Scientist: The target is a PRD domain-containing protein from Sneathia, possibly just one domain of it.

Its sequence: MNELINRLNLLLKSGVLHEENMKTVLNMLNYLKEKYDLNLTEENSSMLVTHIAMYLERKDKESIEGLDIDSLNELKESKKYTLALQIIQNLEKDVLGPINDSEKTFILAHLINFLEGVDRV

The starting minibinder, 75 residues long: MKKKEEAEELLDELIKFFEKSVKIANNELEKAKKKKDKPFSRVLRYLVESFLYEQGYILFKYIFIFFIAEIKEKQ

A model of the two together, with the target as the first chain:
């Protein structure tokens, strides 16, 4: 059994994550695999996937403060920055719906961290 | 009762889940220490700390609810 799915099921059983948002997370996992050949696992994406799950649960209620400008400039130095921007735009279009700018900065950071980790071969 | 046994099993799973999450966080922090010259390392610390905060909140919330239910049952 996939340990990442086990993590999501525990969030669901605990009541932190609701079924509608669980389905959206699972759709995101499949979307990333099929469109980008990205295989999300517990080891490489547990932080990204947990953040997305929590974002979905809060998005209609409240927003968190975004990354400051110095942190955003750090992200722009990554070779994965342009790809991460493309992925976020496609996720907004096809999976997650519109993401406000402050939330997008943290999701971008999580995506860049994930993409850099996968490339460490 | 069946529901009480299921809640205890879920609590045990959440504790093991939190322990695994701490291991993940420690691994990410060790990677950051070895890659201090990477431009992204300071943001990575923010991500790891946020992750641990979220995991601790989930576990604490469930433990708190579990303890309140146990106290009420014994009264």
């Amino acid at each position: 059994m996939n340990e990442l799915i086990n993590r999501l099921n525990l969030l669901l059983k605990s009541g932190v994550l609701h079924e509608e948002n669980m389905k959206t997370v699972l759709n995101m996992l499949n979307y990333l695999k099929e469109k980008y050949d990205l295989n999300l696992t517990e080891e490489n994406s547990s932080m990204l996937v947990t953040h997305i799950a929590m974002y979905l649960e809060r998005k209609d209620k409240e927003s968190i403060e975004g990354l400051d400008i110095d942190s955003l400039n750090e992200l722009k130095e990554s070779k994965k920055y342009t790809l991460a921007l493309q992925i976020i735009q496609n996720l907004e279009k096809d999976v997650l719906g519109p993401i406000n700018d402050s939330e997008k900065t943290f999701i971008l950071a999580h995506l860049i961290n994930f993409l850099e980790g996968v490339d460490r071969v | 009762m069946k529901k009480k046994e299921e809640a205890e099993e879920l609590l045990d799973e959440l504790i093991k889940f939190f322990e695994k999450s701490v291991k993940i966080a420690n691994n990410e922090l060790e990677k950051a220490k070895k890659k201090k010259d990477k431009p992204f390392s300071r943001v990575l610390r923010y991500l790891v700390e946020s992750f641990l905060y979220e995991q601790g909140y989930i576990l604490f919330k469930y433990i708190f609810i579990f303890f309140i239910a146990e106290i009420k049952e014994k009264q």

Where is the site?

Colleague: It lies mostly on helices, mixing nonpolar target residues such as Leu10, Met47 and Leu75 with charged ones such as Arg7 and Glu74. Every binding verdict here is computed from predicted structures, with nothing measured.

Scientist: What does Lys31Tyr do, in the binder's first helix?

Colleague: Predicted binding is essentially unchanged. Lysine only grazes the target's Arg120, while tyrosine rests against it. Binder Glu28 gains a salt bridge to that arginine, but binder Lys38 loses one to target Glu116, so the effects may cancel. The starting design remains the current lead.

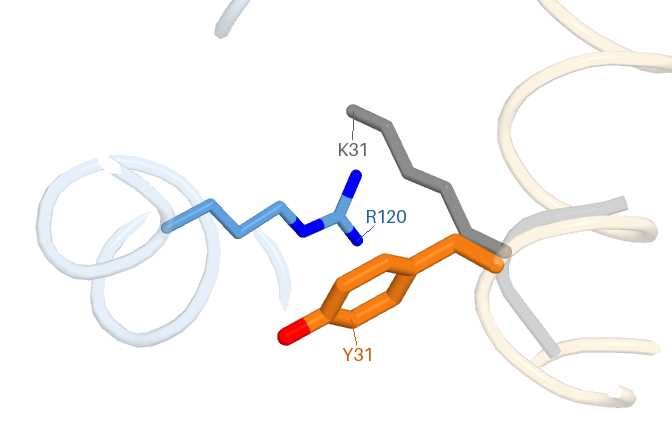
Lys31Tyr beside target Arg120, with the old side chain gray, the new one orange and target residues blue. In every panel, a dashed line is a polar contact in that particular model; the text follows the consensus of the predictions, so the two can differ.

Scientist: And a larger ring there, Lys31Trp?

Colleague: Again, predicted binding stays about level. Tryptophan also lies against target Arg120, with the same exchange of salt bridges. Neither ring is kept.

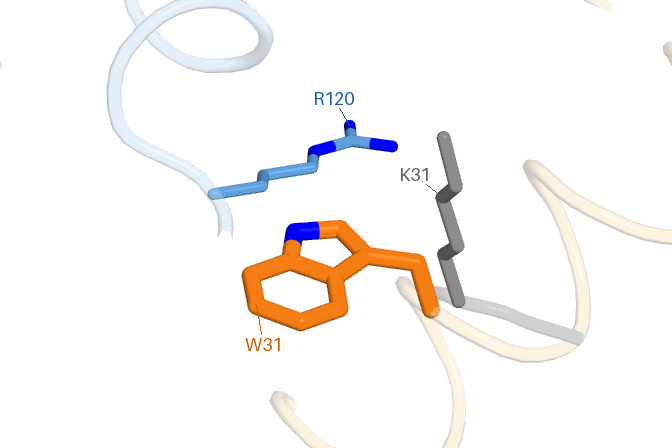
Lys31Trp beside target Arg120.

Scientist: What about Leu47Ile, Phe51Ile and Ile58Leu in the second helix?

Colleague: This mutant has reduced predicted binding. Originally, Leu47 meets target Ala109 and His110, Phe51 covers target Met47 and Thr50, and Ile58 touches target Leu11 and Val16. The mutant cannot be placed reliably, so its contacts are unknown. All three replacements stay hydrophobic, which suggests that shape matters too.

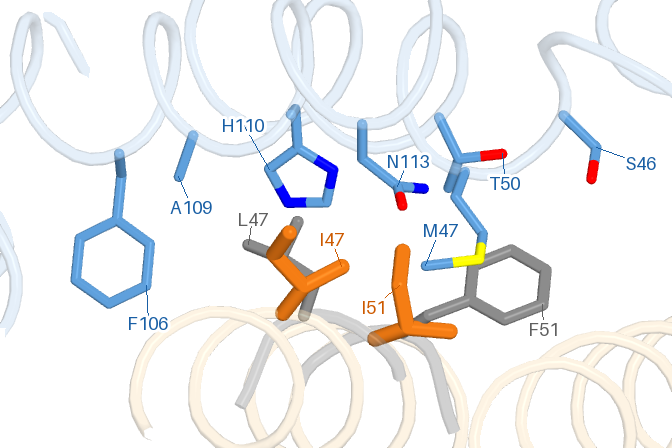
Leu47Ile and Phe51Ile with target Met47, Thr50, Ala109 and His110.

Scientist: How do Glu13Lys, Phe40Tyr and Leu47Phe fare?

Colleague: Predicted binding is greatly reduced, and no dependable pose emerges. Glu13, on the first helix, pairs with the target's Lys13, so a lysine could be repelled. Phe40, on the second, sits among target Leu75, Ala109, Ile112 and Asn113. Enlarging it or Leu47 might cause crowding, but these effects cannot be separated.

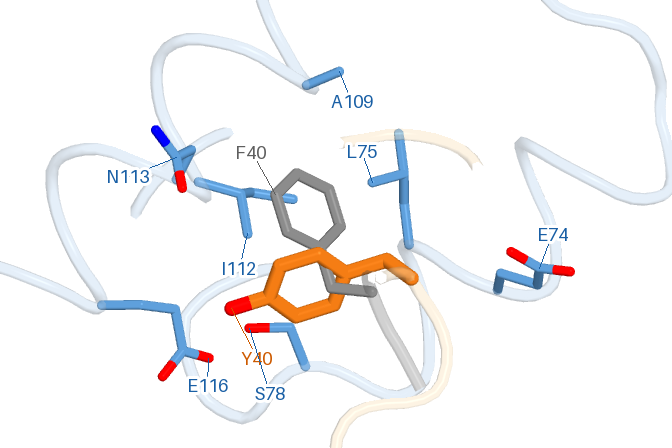
Phe40Tyr with target Leu75, Ala109, Ile112 and Asn113.

Scientist: And Ser21Val, Arg42Tyr and Leu47Met?

Colleague: They reduce predicted binding and leave the binder's placement uncertain. Valine cannot supply Ser21's side-chain hydrogen bond from the first helix to target Arg7, and tyrosine cannot form Arg42's salt bridge from the second to target Glu74. Either loss, or altered packing at binder position 47, could contribute.

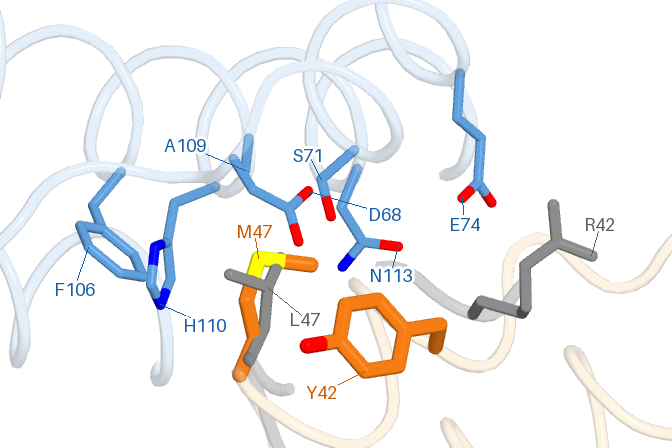
Leu47Met and Arg42Tyr with target Glu74, Ala109 and His110.

Scientist: What happens with Lys35His in the connecting loop, plus Tyr46Ile and Glu54Ile in the second helix?

Colleague: Predicted binding is improved, and this mutant becomes the current lead. The old residues make little or no steady contact. Now His35 hydrogen-bonds to and rests against target Arg120, Ile46 meets target Leu67 and Phe106, and Ile54 meets target Thr50 and Met54. Binder residues 40 and 41 also gain backbone hydrogen bonds with target Glu74. Covering largely nonpolar patches with isoleucines plausibly helps, though no single replacement can take the credit.

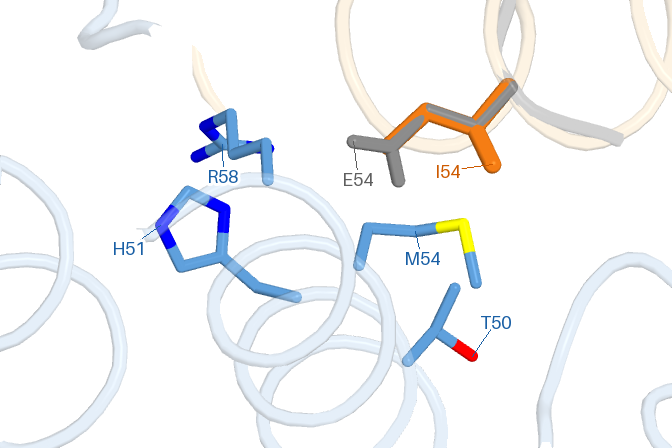
Glu54Ile with target Thr50, His51, Met54 and Arg58.

Scientist: On that background, what do Glu13Pro, Arg42Glu and Leu44Gln do?

Colleague: The result is reduced predicted binding. In the current lead, Arg42 forms a salt bridge with target Asp68 and also engages target Asp70, Ser71 and Glu74. Glutamate merely brushes Glu74, probably repelled by this acidic patch, and backbone hydrogen bonds there disappear. Proline gives up the contacts with target Leu10 and Lys13 and may distort its helix. Binder position 44 is marginal before and after.

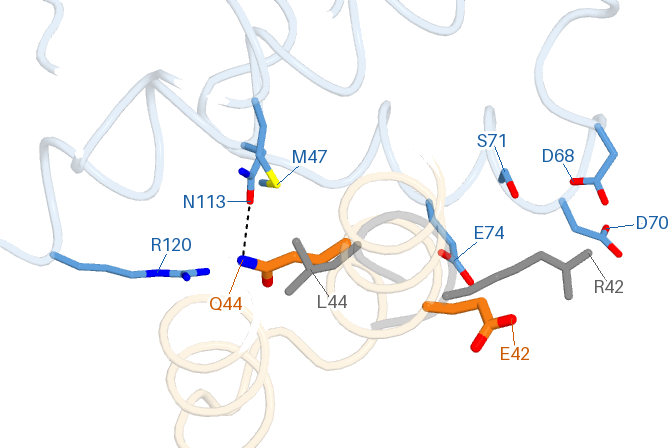
Arg42Glu and Leu44Gln with target Asp68, Asp70, Ser71, Glu74 and Asn113.

Scientist: What about Phe17Ile, Arg42Ala and Phe51Asn?

Colleague: Predicted binding is reduced here too. Ile17, on the first helix, retains contact with target Arg7 and Leu10. Alanine, however, loses arginine's polar network. Phe51 spans target Arg7, Ser46, Met47 and Thr50, whereas asparagine reaches only Met47, albeit with a hydrogen bond to its backbone. The shorter reach at positions 42 and 51 is a likely cost.

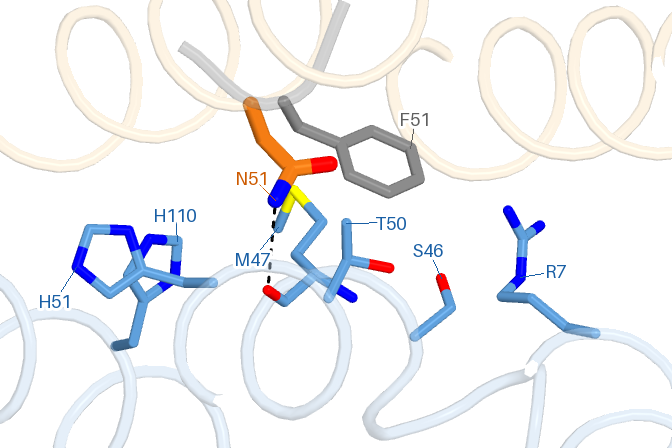
Phe51Asn with target Arg7, Ser46, Met47 and Thr50.

Scientist: And Phe40His, Val48Tyr and Phe51Leu, all in the second helix?

Colleague: Together they sharply reduce predicted binding. Histidine trades packing against target Leu75, Ile112 and Asn113 for a hydrogen bond to target Glu116. Tyrosine hardly reaches target Met47, which valine sits against, and leucine keeps only that methionine among Phe51's partners. The combined loss of packing may explain the drop.

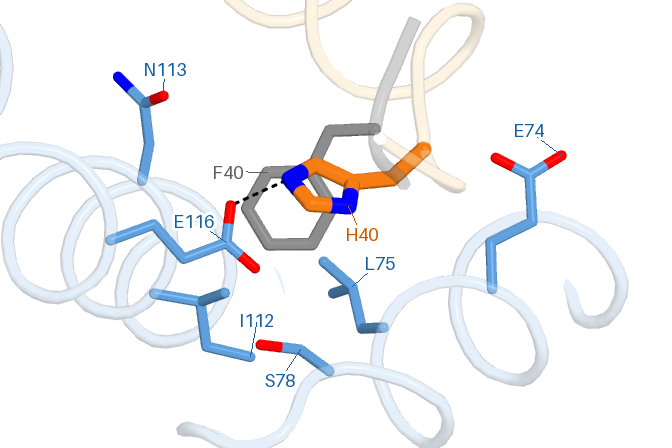
Phe40His with target Leu75, Ile112, Asn113 and Glu116.

Scientist: What comes of Glu13Asn, Lys31Leu and Gln55Met?

Colleague: Improved predicted binding, making this the current lead. The contacts do not readily explain it. Asn13 loses the salt bridge to target Lys13, Met55 on the second helix loses the hydrogen bond to target Arg7, and position 31 has no steady partner either way. Elsewhere, binder Phe17 gains contact with target Asn6, and binder Leu47 with target Asn113, perhaps reflecting a small shift in fit.

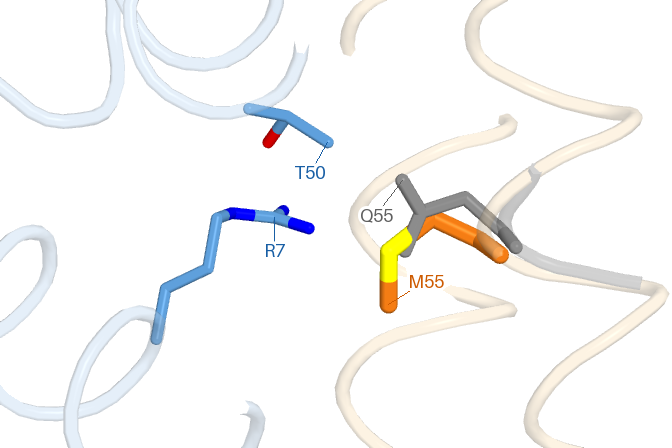
Gln55Met with target Arg7 and Thr50.

Scientist: How about Asn13Ala, Arg42Lys and Ile58Met?

Colleague: This combination reduces predicted binding. Position 13 stays peripheral, and Met58 adds target Leu11 and Ser14 to the existing Val16 contact. Lysine preserves the salt bridge to target Asp68 but loses arginine's links to target Asp70, Ser71 and Glu74. Positive charge alone may not substitute for arginine's broad, hydrogen-bonding tip.

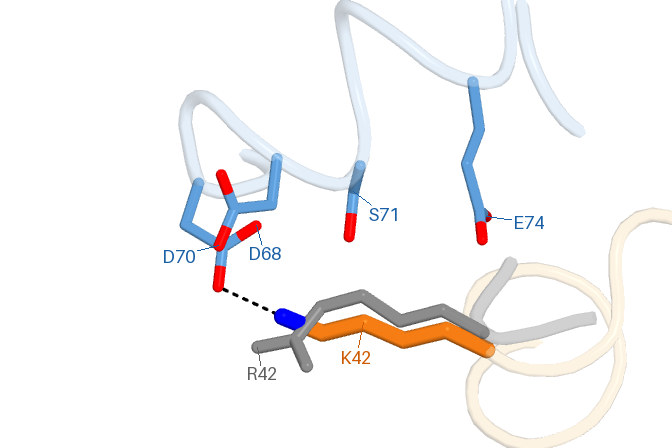
Arg42Lys with target Asp68, Asp70, Ser71 and Glu74.

Scientist: What does Ser50His do alone, in the second helix?

Colleague: Predicted binding is reduced. Serine has no steady partner, and histidine only skims target His51 and Ile64. Meanwhile, binder Leu14 loses target Leu10, and binder Ile54 loses target Thr50. The ring may disturb the fit while adding little.

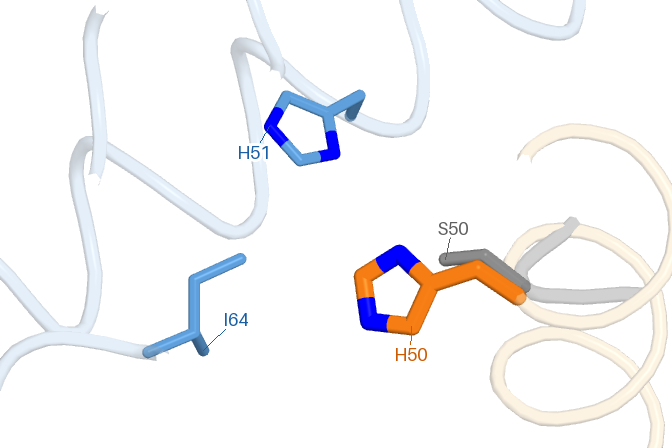
Ser50His with target His51 and Ile64.

Scientist: And Phe40Met alone?

Colleague: It reduces predicted binding. In this current lead Phe40 has no steady target contact, while methionine settles against target Glu74, Leu75, Ile112 and Asn113. Those added contacts leave the result unexplained.

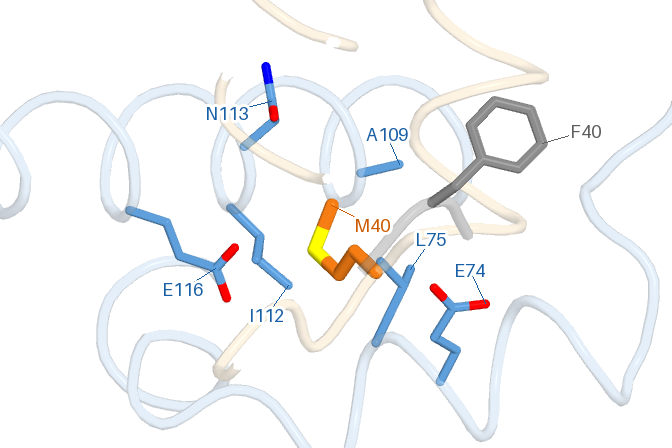
Phe40Met with target Glu74, Leu75, Ile112 and Asn113, the old binder overlaid on the new pose.

Scientist: What about Phe17Leu, back in the first helix?

Colleague: Predicted binding is improved, so this mutant is now the current lead. Leucine keeps target Arg7 and Leu10 but lets go of Asn6. Binder Asn13 now rests on target Leu10, binder Leu14 moves from that residue to target Ser14, and binder Ile54 loses target Thr50. The smaller nonpolar side chain may let the helix seat more comfortably.

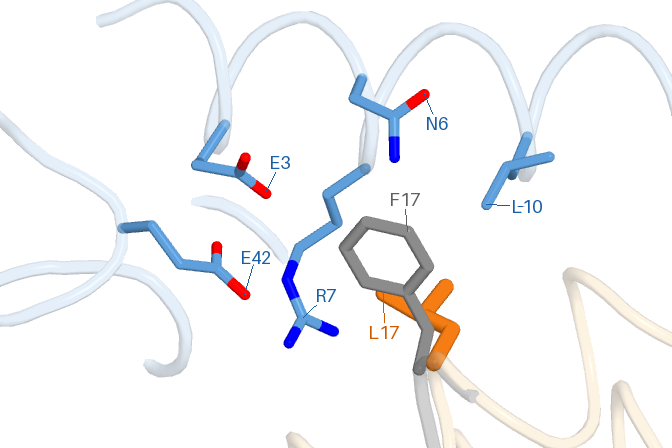
Phe17Leu with target Asn6, Arg7 and Leu10.

Scientist: How do Asn13Ile, Ile46Glu and Phe51Arg compare?

Colleague: Predicted binding is greatly reduced, with no trustworthy pose to inspect. Ile46 normally meets target Leu67 and Phe106, a poor environment for a carboxylate. Arginine at 51 would bring positive charge near target Met47 and Arg7. Both are plausible penalties, while the effect of Ile13 near target Leu10 is unknown.

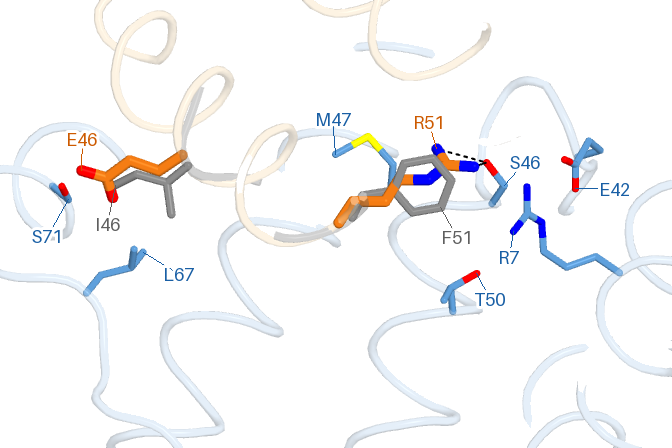
Phe51Arg and Ile46Glu with target Arg7, Met47, Thr50 and Leu67.

Scientist: And Pro39Gly, Phe40Met and Leu44Val, where the loop joins the second helix?

Colleague: They leave predicted binding about unchanged. Positions 39 and 44 stay at the fringe. Phe40 only grazes target Glu74, and methionine reaches target Leu75, Ile112 and Asn113 without evident benefit. The current lead stands.

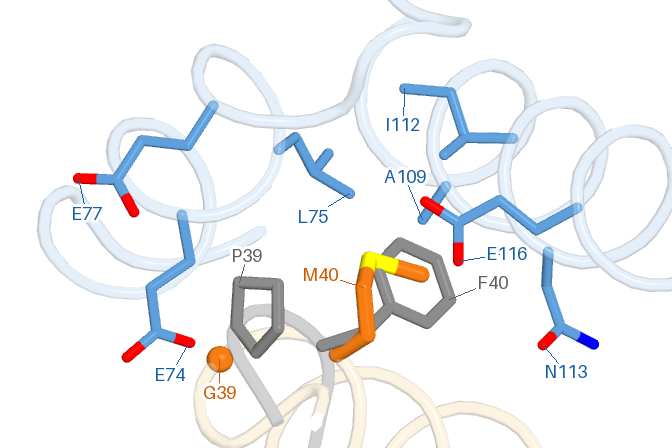
Phe40Met and Pro39Gly with target Glu74, Leu75, Ile112 and Asn113.

Scientist: What about Lys36Ser and Pro39Gly in the loop, with Gln75Asn at the binder's tail?

Colleague: Predicted binding holds roughly steady, and the replacements are not kept. Only Pro39 even brushes the target, at Glu74, and none of the new residues makes steady contact, which probably explains the tolerance.

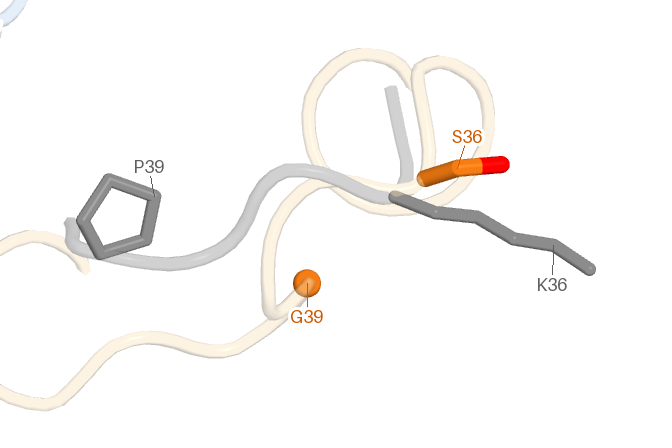
Pro39Gly and Lys36Ser, the old binder overlaid on the new pose, with no target residue near enough to draw.

Scientist: What does Phe40Met alone do now that Leu17 is present?

Colleague: This time predicted binding is about unchanged, so phenylalanine stays. Methionine exchanges a glancing contact with target Glu74 for packing against target Leu75, Ile112, Asn113 and Glu116. Its effect apparently depends on the background, and in neither case do extra contacts bring a gain.

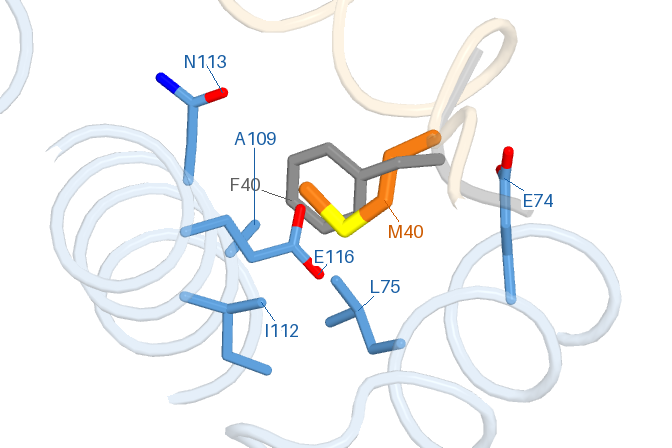
Phe40Met with target Leu75, Ile112, Asn113 and Glu116.

Scientist: And Phe40Ile, Arg42Met and Phe51Leu?

Colleague: That mutant shows reduced predicted binding. Ile40 finds no steady partner, Met42 loses the salt bridge to target Asp68, and Leu51 keeps target Met47 and Thr50 but loses Arg7 and Ser46. Binder Ile46 and Val48 also part from target Phe106 and Met47, respectively. This again suggests that Arg42 and Phe51 matter, though neither is ever replaced alone.

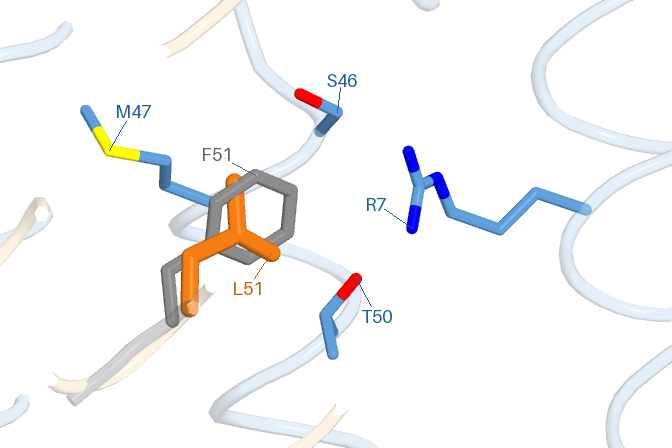
Phe51Leu with target Arg7, Ser46, Met47 and Thr50.

Scientist: Which design is best overall?

Colleague: The one carrying Glu13Asn, Phe17Leu, Lys31Leu, Lys35His, Tyr46Ile, Glu54Ile and Gln55Met. Its predicted binding is greatly improved over the start, and its interface is modelled with confidence.

Its sequence: MKKKEEAEELLDNLIKLFEKSVKIANNELELAKKHKDKPFSRVLRILVESFLYIMGYILFKYIFIFFIAEIKEKQ

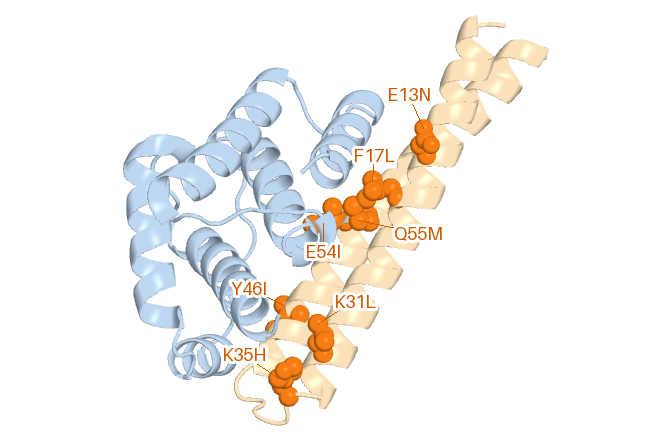
The final complex, with the target pale blue, the binder pale orange and side chains that differ from the start as orange spheres.

Scientist: So what does this target want from a binder?

Colleague: The predictions favor a nonpolar face on the second helix: Ile46 against target Leu67 and Phe106, Leu47 against target Ala109 and His110, Val48 and aromatic Phe51 around target Met47, Ile54 against target Met54, and Ile58 against target Val16. Beside that face, they favor arginine at 42 for the acidic patch around target Asp68.

On the first helix, leucine at 17 is the only gain traced to a single replacement. Nearby, Lys20 and Ser21 supply polar links to target Glu3 and Arg7, while the loop's His35 rests on target Arg120.

The predictions argue against histidine at 50 and, from combined replacements only, against charges at 46 and 51 or giving up Arg42, Leu47 or Phe51. Added contacts from rings at 31 or methionine at 40 bring no predicted gain, so fit appears to matter more than touching more of the target.